# Tuning a minibinder against a VapC family toxin

The target is a VapC family toxin from a type II toxin-antitoxin system in Hyphomicrobiales, and the binder is an 82-residue helical minibinder.

Target sequence: MAGQNKPKIYLDTCFVLDWLTGNQGRGDAHDVGGIISELCSDRFIGVTSVITKLEVLECKNDPTMWAVWQRLQARSNFQVLPVLDRIGDCAYKIRNFYQAQKDAGAITKKAPQVPDTIHIATAIHAGCDYMVTSDAGRMDSKHLSPLELNGMVANLWPLRIERPRAVQTALNI

Starting binder sequence: SILTEEEYKESLAEFVRRMLGMWLPRLQAAAARASGKRREAIEALIAQVKDVLEATKNPALADETFDFLYANAGETSELTRN

Predicted structure:
Amino acid sequence: MAGQNKPKIYLDTCFVLDWLTGNQGRGDAHDVGGIISELCSDRFIGVTSVITKLEVLECKNDPTMWAVWQRLQARSNFQVLPVLDRIGDCAYKIRNFYQAQKDAGAITKKAPQVPDTIHIATAIHAGCDYMVTSDAGRMDSKHLSPLELNGMVANLWPLRIERPRAVQTALNI
Amino acid sequence: SILTEEEYKESLAEFVRRMLGMWLPRLQAAAARASGKRREAIEALIAQVKDVLEATKNPALADETFDFLYANAGETSELTRN
């Protein structure tokens, strides 16, 4: 008797901010809007970190952003997870793995920055089916972007990490 | 809580007005470029956007107007794609 499982999808700060600001800074507006529409139709469980909340609440000190966040956080299918000690440990292991690869000359970029590794570690800890990020990364960035870890994080944790695409949510049930 | 209930409702309505204010000219331009069933879909959405904008004047409807925004963001993005 298998129950019906909604996908768990991790939504990072870039994605949340693009949605809250009206998608004005990205070419992904169609896909962001589609994913938000699926969230409000209760078709997946959205997951993010308390560090996302921090970044949203600090952004422009704008009451409209706060009201939208408050409504989003009140949804039963949207989870804002604390940075547990084991999430911090996981983020540390991710950074160490990629730093060691850089030191050995296997890669040229530095480990992902701390906020990105907390997002990735939170997605792993929550058992998310995949992670969505609006950050396309830059060729000249000094740090690995989350997208560059897609498939297998630190040679230990399978995790798909993809840009927003409405079909990516796999919400047909 | 960061906002009182009154502040929450008014801020939510203001967000909806801000977002629909950006949608409306994009939808109108897309309708001008479209024909057939695509144009009909865009014009139907324009009519709904105008009705919801009027509803935002009543803060008691703020949650309902926000639900409209959520439900139609994907379609609006698709219909206004160049």
């Amino acid at each position: 008797m298998a129950g019906q499982n909604k996908p768990k999808i991790y939504l990072d700060t870039c994605f949340v901010l693009d949605w809250l600001t009206g998608n004005q800074g990205r070419g992904d507006a169609h896909d962001v809007g589609g994913i938000i529409s699926e969230l409000c139709s209760d078709r997946f469980i959205g997951v993010t970190s308390v560090i996302t909340k921090l970044e949203v609440l600090e952004c422009k000190n704008d009451p409209t952003m706060w009201a939208v966040w408050q409504r989003l956080q009140a949804r039963s299918n949207f989870q804002v997870l604390p940075v547990l000690d084991r999430i911090g440990d996981c983020a540390y292991k991710i950074r160490n793995f990629y730093q060691a690869q850089k030191d050995a000359g296997a890669i040229t970029k530095k480990a992902p920055q701390v906020p990105d590794t907390i997002h990735i570690a939170t997605a792993i800890h929550a058992g998310c089916d995949y992670m969505v990020t609006s950050d396309a990364g830059r060729m000249d960035s000094k740090h690995l972007s989350p997208l560059e870890l897609n498939g297998m994080v630190a040679n230990l944790w399978p995790l798909r990490i993809e840009r927003p695409r409405a079909v990516q949510t796999a919400l047909n049930i | 809580s960061i906002l009182t209930e009154e502040e929450y409702k008014e801020s939510l309505a203001e967000f909806v007005r801000r977002m629909l204010g950006m949608w409306l000219p994009r939808l109108q331009a897309a309708a001008a470029r479209a024909s057939g069933k695509r144009r009909e879909a865009i014009e139907a959405l324009i009519a709904q956007v105008k009705d919801v904008l009027e509803a935002t004047k009543n803060p008691a409807l703020a949650d309902e107007t926000f639900d409209f925004l959520y439900a139609n963001a994907g379609e609006t993005s698709e219909l206004t794609r160049n």

The site on the target is mostly helical. One stretch runs from W19 and L20 through a loop containing G22, Q24 and H30, then into a helix carrying G33, I36, S37, L39 and C40. Another runs from D62 along a helix bearing T64, A67, V68, R71 and L72, and ends at R75.

All the structures and binding outcomes here are computed, not measured. Each variant is built on the best design so far, called the template, and compared with it. Mutations always refer to the binder. The first template is the starting design, which cannot be placed on the target with confidence.

Variant 1. Would A73→S be preferred over the template for engaging the target? Result: Yes, it is predicted to bind better. The binder now has a defined pose, with S73 in its third helix resting against target G33 and hydrogen bonding through its backbone to target S37. Serine adds a hydroxyl with little bulk, which plausibly suits such a close approach between helices. The mutation is carried forward.

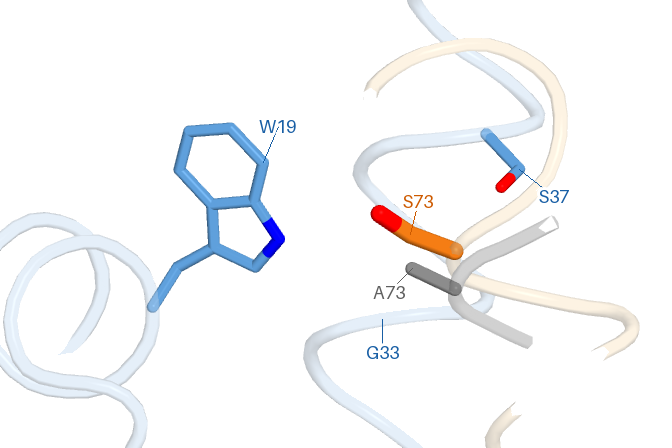
A73→S beside target W19, G33 and S37, with the old side chain in gray, the new one in orange and target residues in blue. Each close-up shows one of several predicted models, with close polar atoms joined by dashes; the discussion ignores those that don't recur across predictions.

Variant 2. R18→W: keep or toss, binding-wise? Result: Toss; predicted binding worsens. In the binder's first helix, R18 forms a salt bridge with target D62 and a hydrogen bond to target T64. Tryptophan leans on target T21 and G22 instead. Binder F15 also loses touch with target T64, while binder R81 reaches target H30. The new packing apparently does not make up for the disturbance.

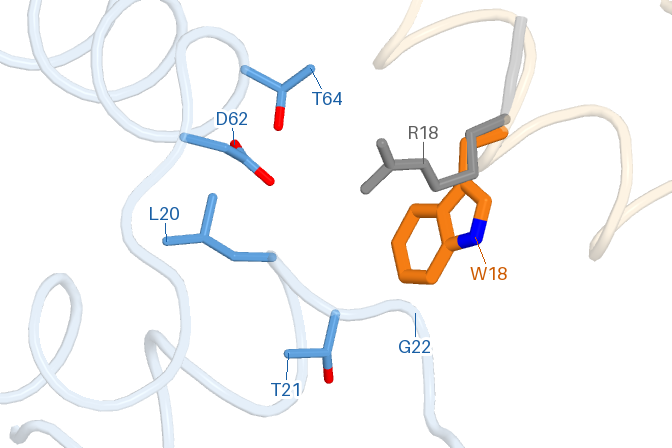
R18→W with target L20, T21, G22, D62 and T64.

Variant 3. Does E14→Y strengthen binding to the target? Result: No, modelled binding gets weaker. E14, in helix 1, lies against target T64, and with tyrosine there the binder has no reliable placement. The large ring may fit this spot poorly, though without a pose that remains a guess. E14 stays.

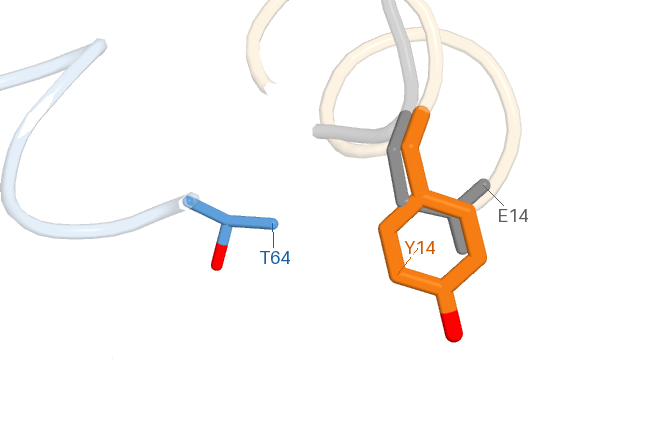
E14→Y next to target T64.

Variant 4. How does R18→H look for binding? Result: Poor; predicted binding deteriorates. Arginine's links to target D62 and T64 give way to an uncertain pose. Histidine is shorter and mostly uncharged, but like tryptophan it also introduces a ring, so the cause could be either what was removed or what was added. The template is unchanged.

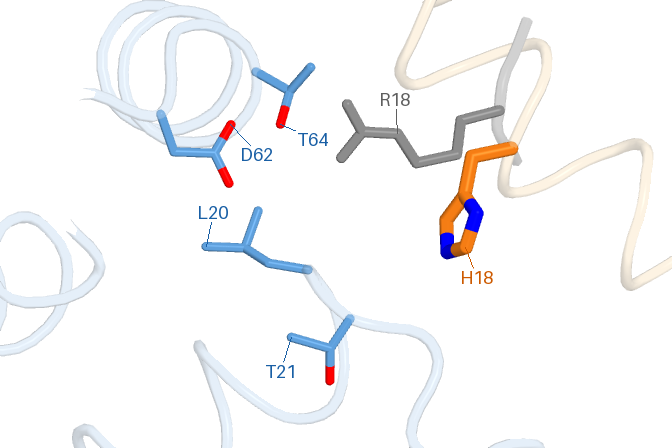
R18→H with target L20, T21, D62 and T64.

Variant 5. What does A71→V do to affinity for the target? Result: It leaves predicted affinity about the same. Alanine and valine at this helix 3 position both only graze target S37 and C40, so the extra carbon seems to find little to bury. Binder M19 loses its contact with target G22 at no evident cost. The template keeps A71.

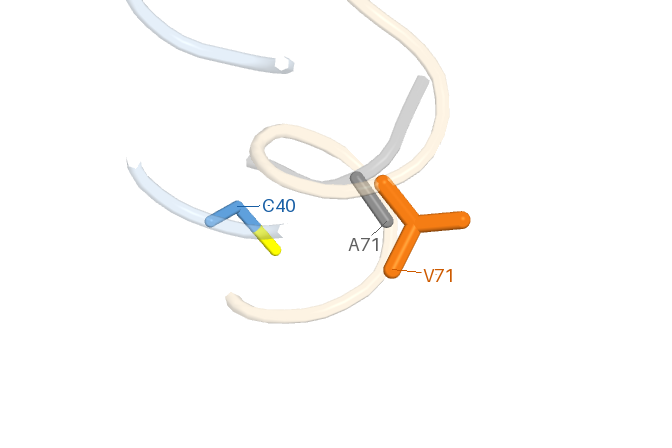
A71→V near target C40.

Variant 6. True or false: E78→R strengthens binding to the target? Result: True, computed binding improves. E78, in helix 3, has no stable partner on the target, and arginine merely brushes target H30. Binder R26 also gives up a hydrogen bond to target Q24, so the contacts do not explain the gain. A longer-range effect of reversing the charge is one possibility. R78 joins the template.

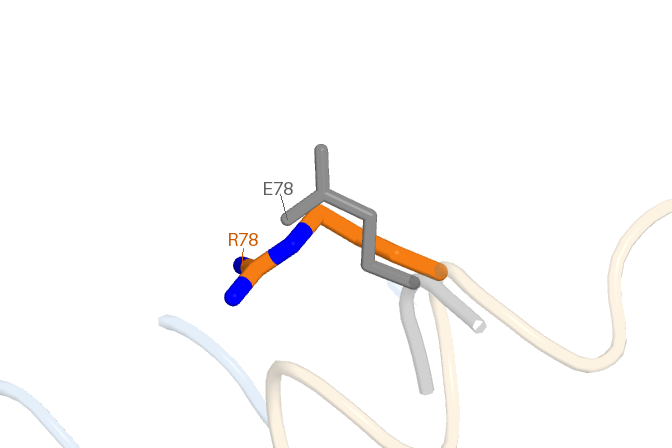
E78→R, with no target residue near enough to be drawn.

Variant 7. Would K9→Q be preferred over the template for engaging the target? Result: No; neither is predicted to bind better. Neither lysine nor glutamine makes lasting contact with the target from this helix 1 position, which probably explains the indifference. Binder F15 slips away from target T64 without a noticeable penalty. K9 stays.

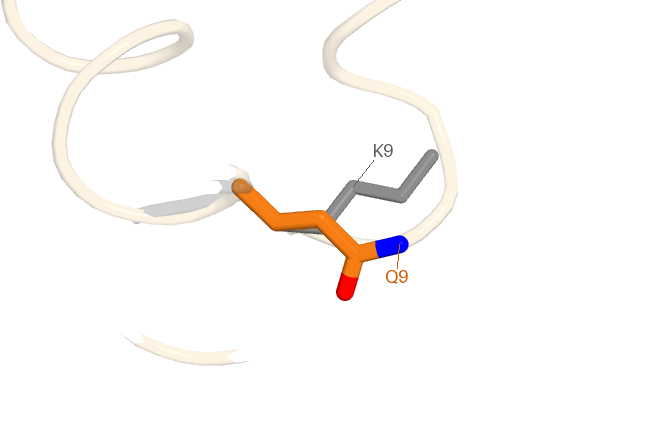
K9→Q, with no target residue within drawing distance.

Variant 8. Y8→F: keep or toss? Result: Toss; predicted binding worsens sharply. Y8, in helix 1, sits against target A67 and Q70, and the phenylalanine variant cannot be docked with confidence. Only a hydroxyl has been removed. Its polarity may matter beside the target's glutamine, but Y8 shows no hydrogen bond to the target that would account for so large a loss.

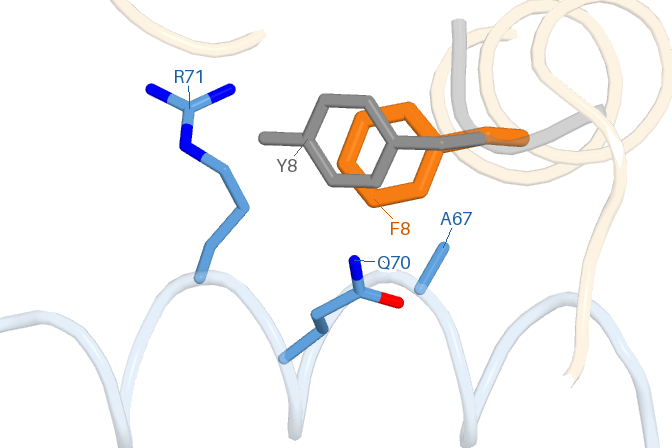
Y8→F with target A67, Q70 and R71.

Variant 9. Does S73→G strengthen the binder's hold on the target? Result: No, modelled binding gets much weaker. In the current template, S73 hydrogen bonds to target W19 and nestles against target G33. With glycine, the pose becomes uncertain. Glycine can loosen a helix, but the helix-friendly alanine also gave no clear pose, which points to the missing hydroxyl as the shared cause. S73 is retained.

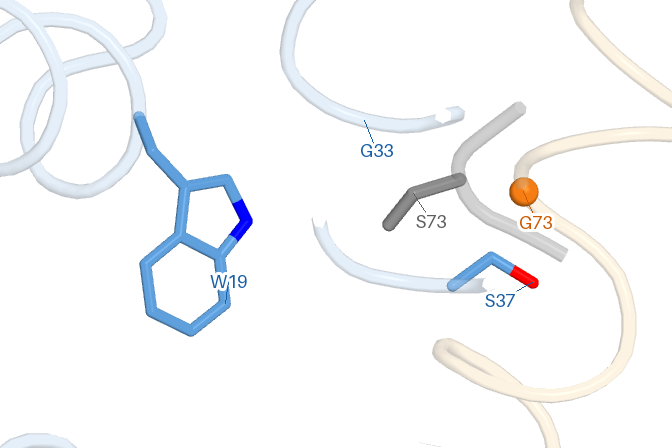
S73→G with target W19, G33 and S37.

Variant 10. How does S11→Y/S77→Q look for binding? Result: Promising; predicted binding improves. In helix 1, S11 touches target P63, and the broader tyrosine covers both P63 and T64. In helix 3, Q77 keeps serine's contact with target H30 and adds a hydrogen bond to the backbone of target G33. Binder Y70 also picks up target L39. Both new side chains plausibly help by reaching farther, but their contributions cannot be separated. Both enter the template.

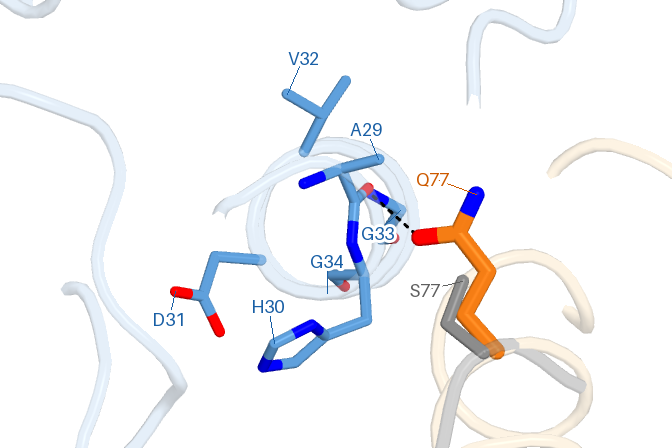
S77→Q beside the target stretch from A29 to G34.

Variant 11. What does R18→S/F66→Y do to affinity? Result: It lowers predicted affinity a great deal. In the template, R18 pairs with target D62, while F66 in helix 3 sits among target W19, V68 and R71. The variant has no dependable pose. Serine cannot make the salt bridge, and tyrosine brings a hydroxyl into largely nonpolar surroundings. Either change or both could be responsible, and neither is kept.

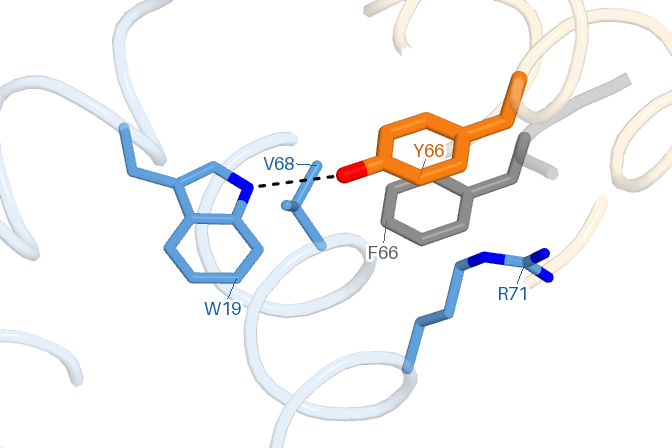
F66→Y among target W19, V68 and R71.

Variant 12. True or false: F15→L/R26→H strengthens binding? Result: False; computed binding gets far weaker. Both positions are in helix 1. F15 fits against target L20, T64, M65 and V68, whereas R26 has no consistent target contact in this template. After the change, the binder's placement is unclear. Leucine may underfill the space the ring occupied, but the histidine cannot be ruled out as a cause. The pair is dropped.

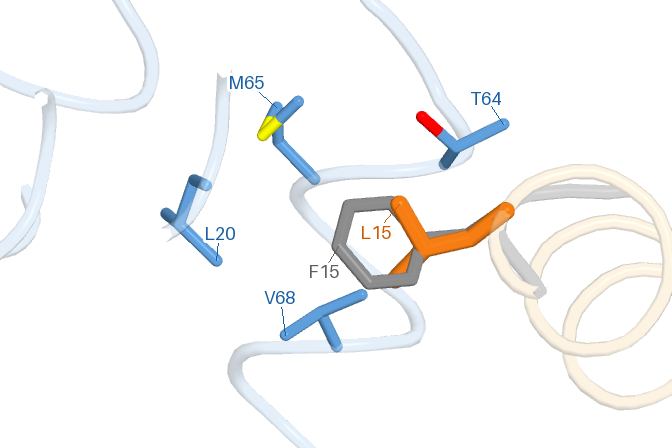
F15→L, with the variant laid onto the template's pose, beside target L20, T64, M65 and V68.

Variant 13. Would M19→Q/G74→H be preferred over the template? Result: No, the template is predicted to bind better. M19, in helix 1, rests on target G22, while glutamine only skims G22 and Q24. G74, in helix 3, uses its backbone to hydrogen bond with target S37 and the backbone of target G33. Histidine loses those bonds and hardly reaches S37. Binder Y70 also loses its hydrogen bond to S37 and its packing with target L39 and L72, although binder L12 gains target R71. A bulky residue at 74 may pry the helices apart, but that mutation is not tested alone. Neither is kept.

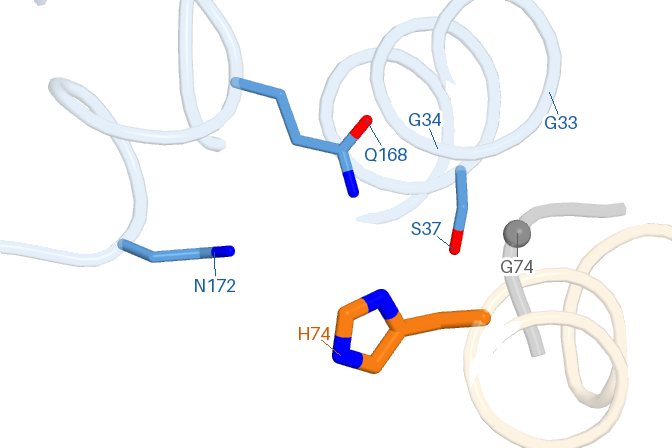
G74→H with target G33, G34, S37, Q168 and N172.

Variant 14. R18→D: keep or toss, binding-wise? Result: Either; predicted binding is essentially unaffected. The salt bridge to target D62 disappears, and aspartate finds no steady partner. Elsewhere, binder L12, S73 and Q77 gain contacts with target R71, I36 and Q24, respectively, which may compensate. The salt bridge thus appears dispensable, so its loss alone is unlikely to explain the tryptophan and histidine results. With no gain on offer, the template keeps R18.

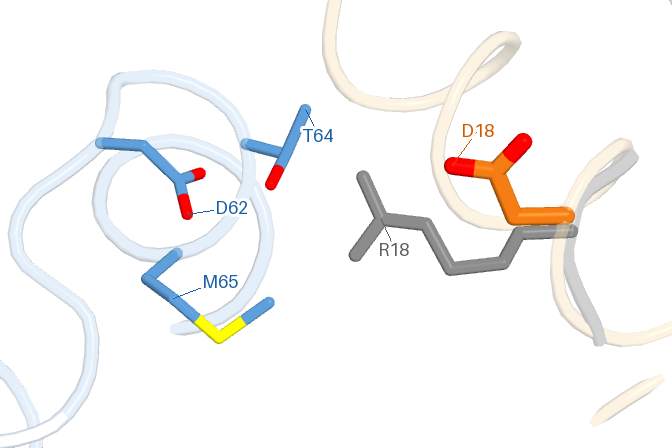
R18→D with target D62, T64 and M65.

Variant 15. Does R18→I strengthen binding to the target? Result: No, modelled binding gets much weaker. Like aspartate, isoleucine gives up the bridge to target D62 and makes no lasting contact of its own, so the contacts at this position do not explain the difference. Taken together, the substitutions suggest that position 18 prefers a charged, well-hydrated side chain to a ring or a greasy branch. R18 stays.

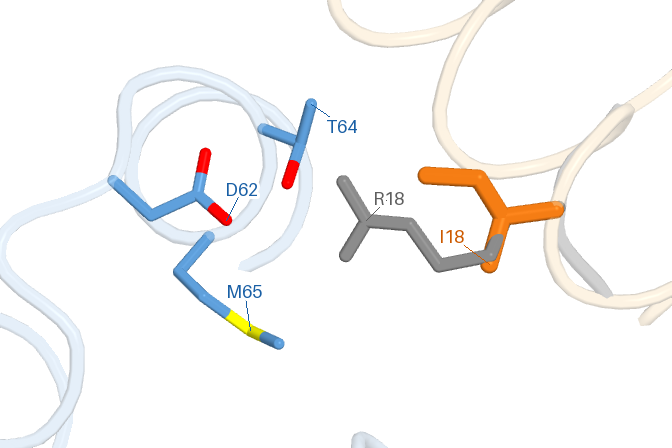
R18→I with target D62, T64 and M65.

Variant 16. How does F15→R/F66→L look for binding? Result: Very poor; predicted binding deteriorates steeply. Binder F15 covers target L20, T64 and M65, binder F66 covers target W19 and R71, and both rings meet target V68. Replacing them leaves no trustworthy pose. A charge in a hydrophobic patch and a smaller side chain beside it could each do harm, and the blame cannot be divided. Both phenylalanines remain.

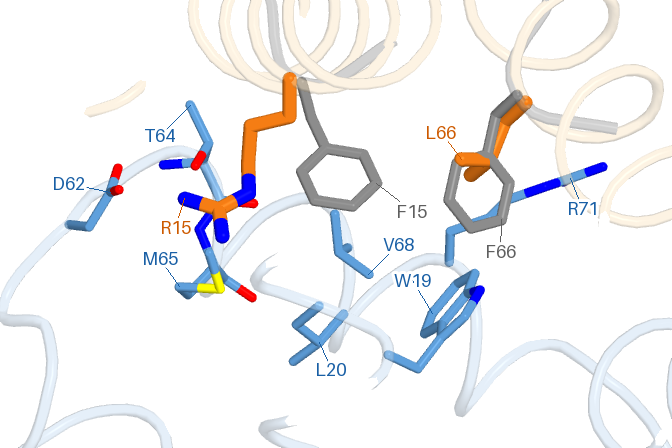
F15→R/F66→L, laid onto the template's pose, with target W19, L20, D62, T64, M65, V68 and R71.

Variant 17. What does R78→E do to affinity for the target? Result: It lowers predicted affinity. Neither residue holds a contact with the target, yet the reversal agrees with variant 6 in favoring arginine. The effect seems indirect. Binder S73 loses its hydrogen bond to target W19, binder Q77 shifts its hydrogen bond from the backbone of target G33 to that of G34, and binder L12 gains target R71. R78 is retained.

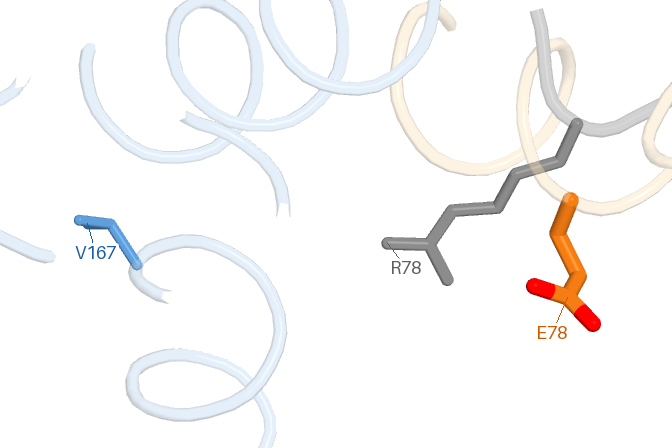
R78→E with target V167.

Variant 18. True or false: Y70→M strengthens binding to the target? Result: True, predicted binding improves greatly. From helix 3, methionine touches the same target residues as tyrosine (W19, I36, L39, C40, L72 and R75) and keeps the backbone hydrogen bond to target S37. The new contacts appear elsewhere: binder L12 meets target R71, binder M19 meets target L20, and binder F66 meets target L72. A slimmer, flexible side chain may fit this mostly hydrophobic pocket more comfortably and let both binder helices settle in. M70 is carried forward.

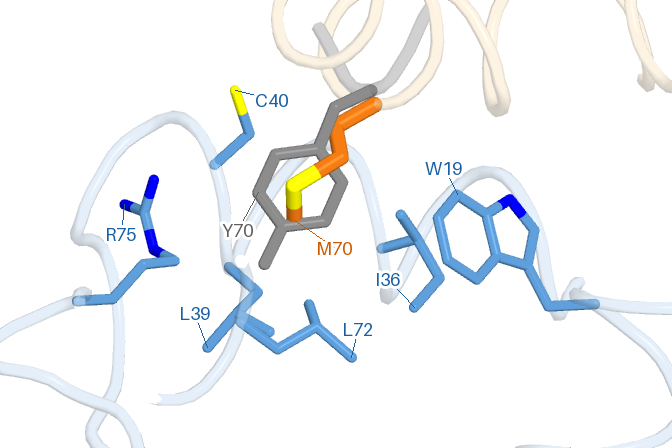
Y70→M among target W19, I36, L39, C40, L72 and R75.

The best design overall is variant 18, which carries S11→Y/Y70→M/A73→S/S77→Q/E78→R. Its interface is modelled with confidence, and it is predicted to bind far better than the starting design.

Final binder sequence: SILTEEEYKEYLAEFVRRMLGMWLPRLQAAAARASGKRREAIEALIAQVKDVLEATKNPALADETFDFLMANSGETQRLTRN

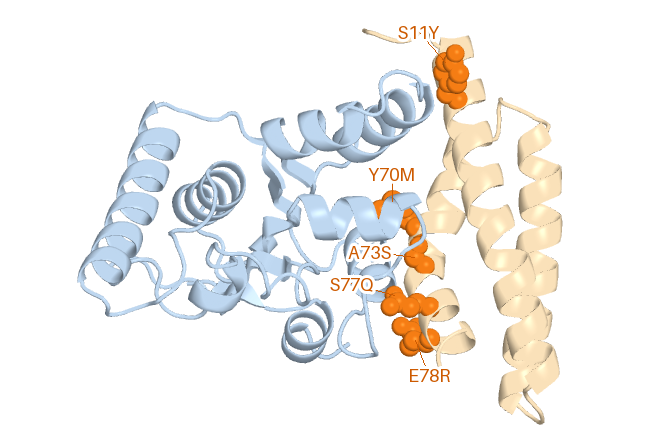
The whole final complex, with the target in pale blue, the binder in pale orange and the side chains that differ from the start as orange spheres.

So what does this target want from a binder? The predictions favor a hydrophobic center supplied by helices 1 and 3. Binder F15 and F66 flank target V68, binder M19 covers target L20, and binder M70 occupies the pocket around target W19, I36 and L72, where flexible methionine does much better than tyrosine. Every variant that alters either phenylalanine fares far worse, although each also carries a second mutation.

Beside that center, the predictions favor small residues where helix 3 passes target G33 and S37. Serine at binder position 73 offers a hydroxyl to target W19, and glycine at 74 appears to allow close backbone hydrogen bonding. Toward the edges, tyrosine is preferred at binder position 8, Y11 and Q77 help when introduced together, and arginine beats glutamate at 78 despite having no steady contact. Binder D63 and D67 form salt bridges with target R71 in the final model, though no variant tests them.

The predictions argue against removing the hydroxyl from binder Y8 or S73, placing tyrosine at 14, or putting tryptophan, histidine or isoleucine at 18, where arginine and aspartate serve about equally. More tentatively, they also disfavor bulk at 74 and smaller or more polar replacements for the central phenylalanines.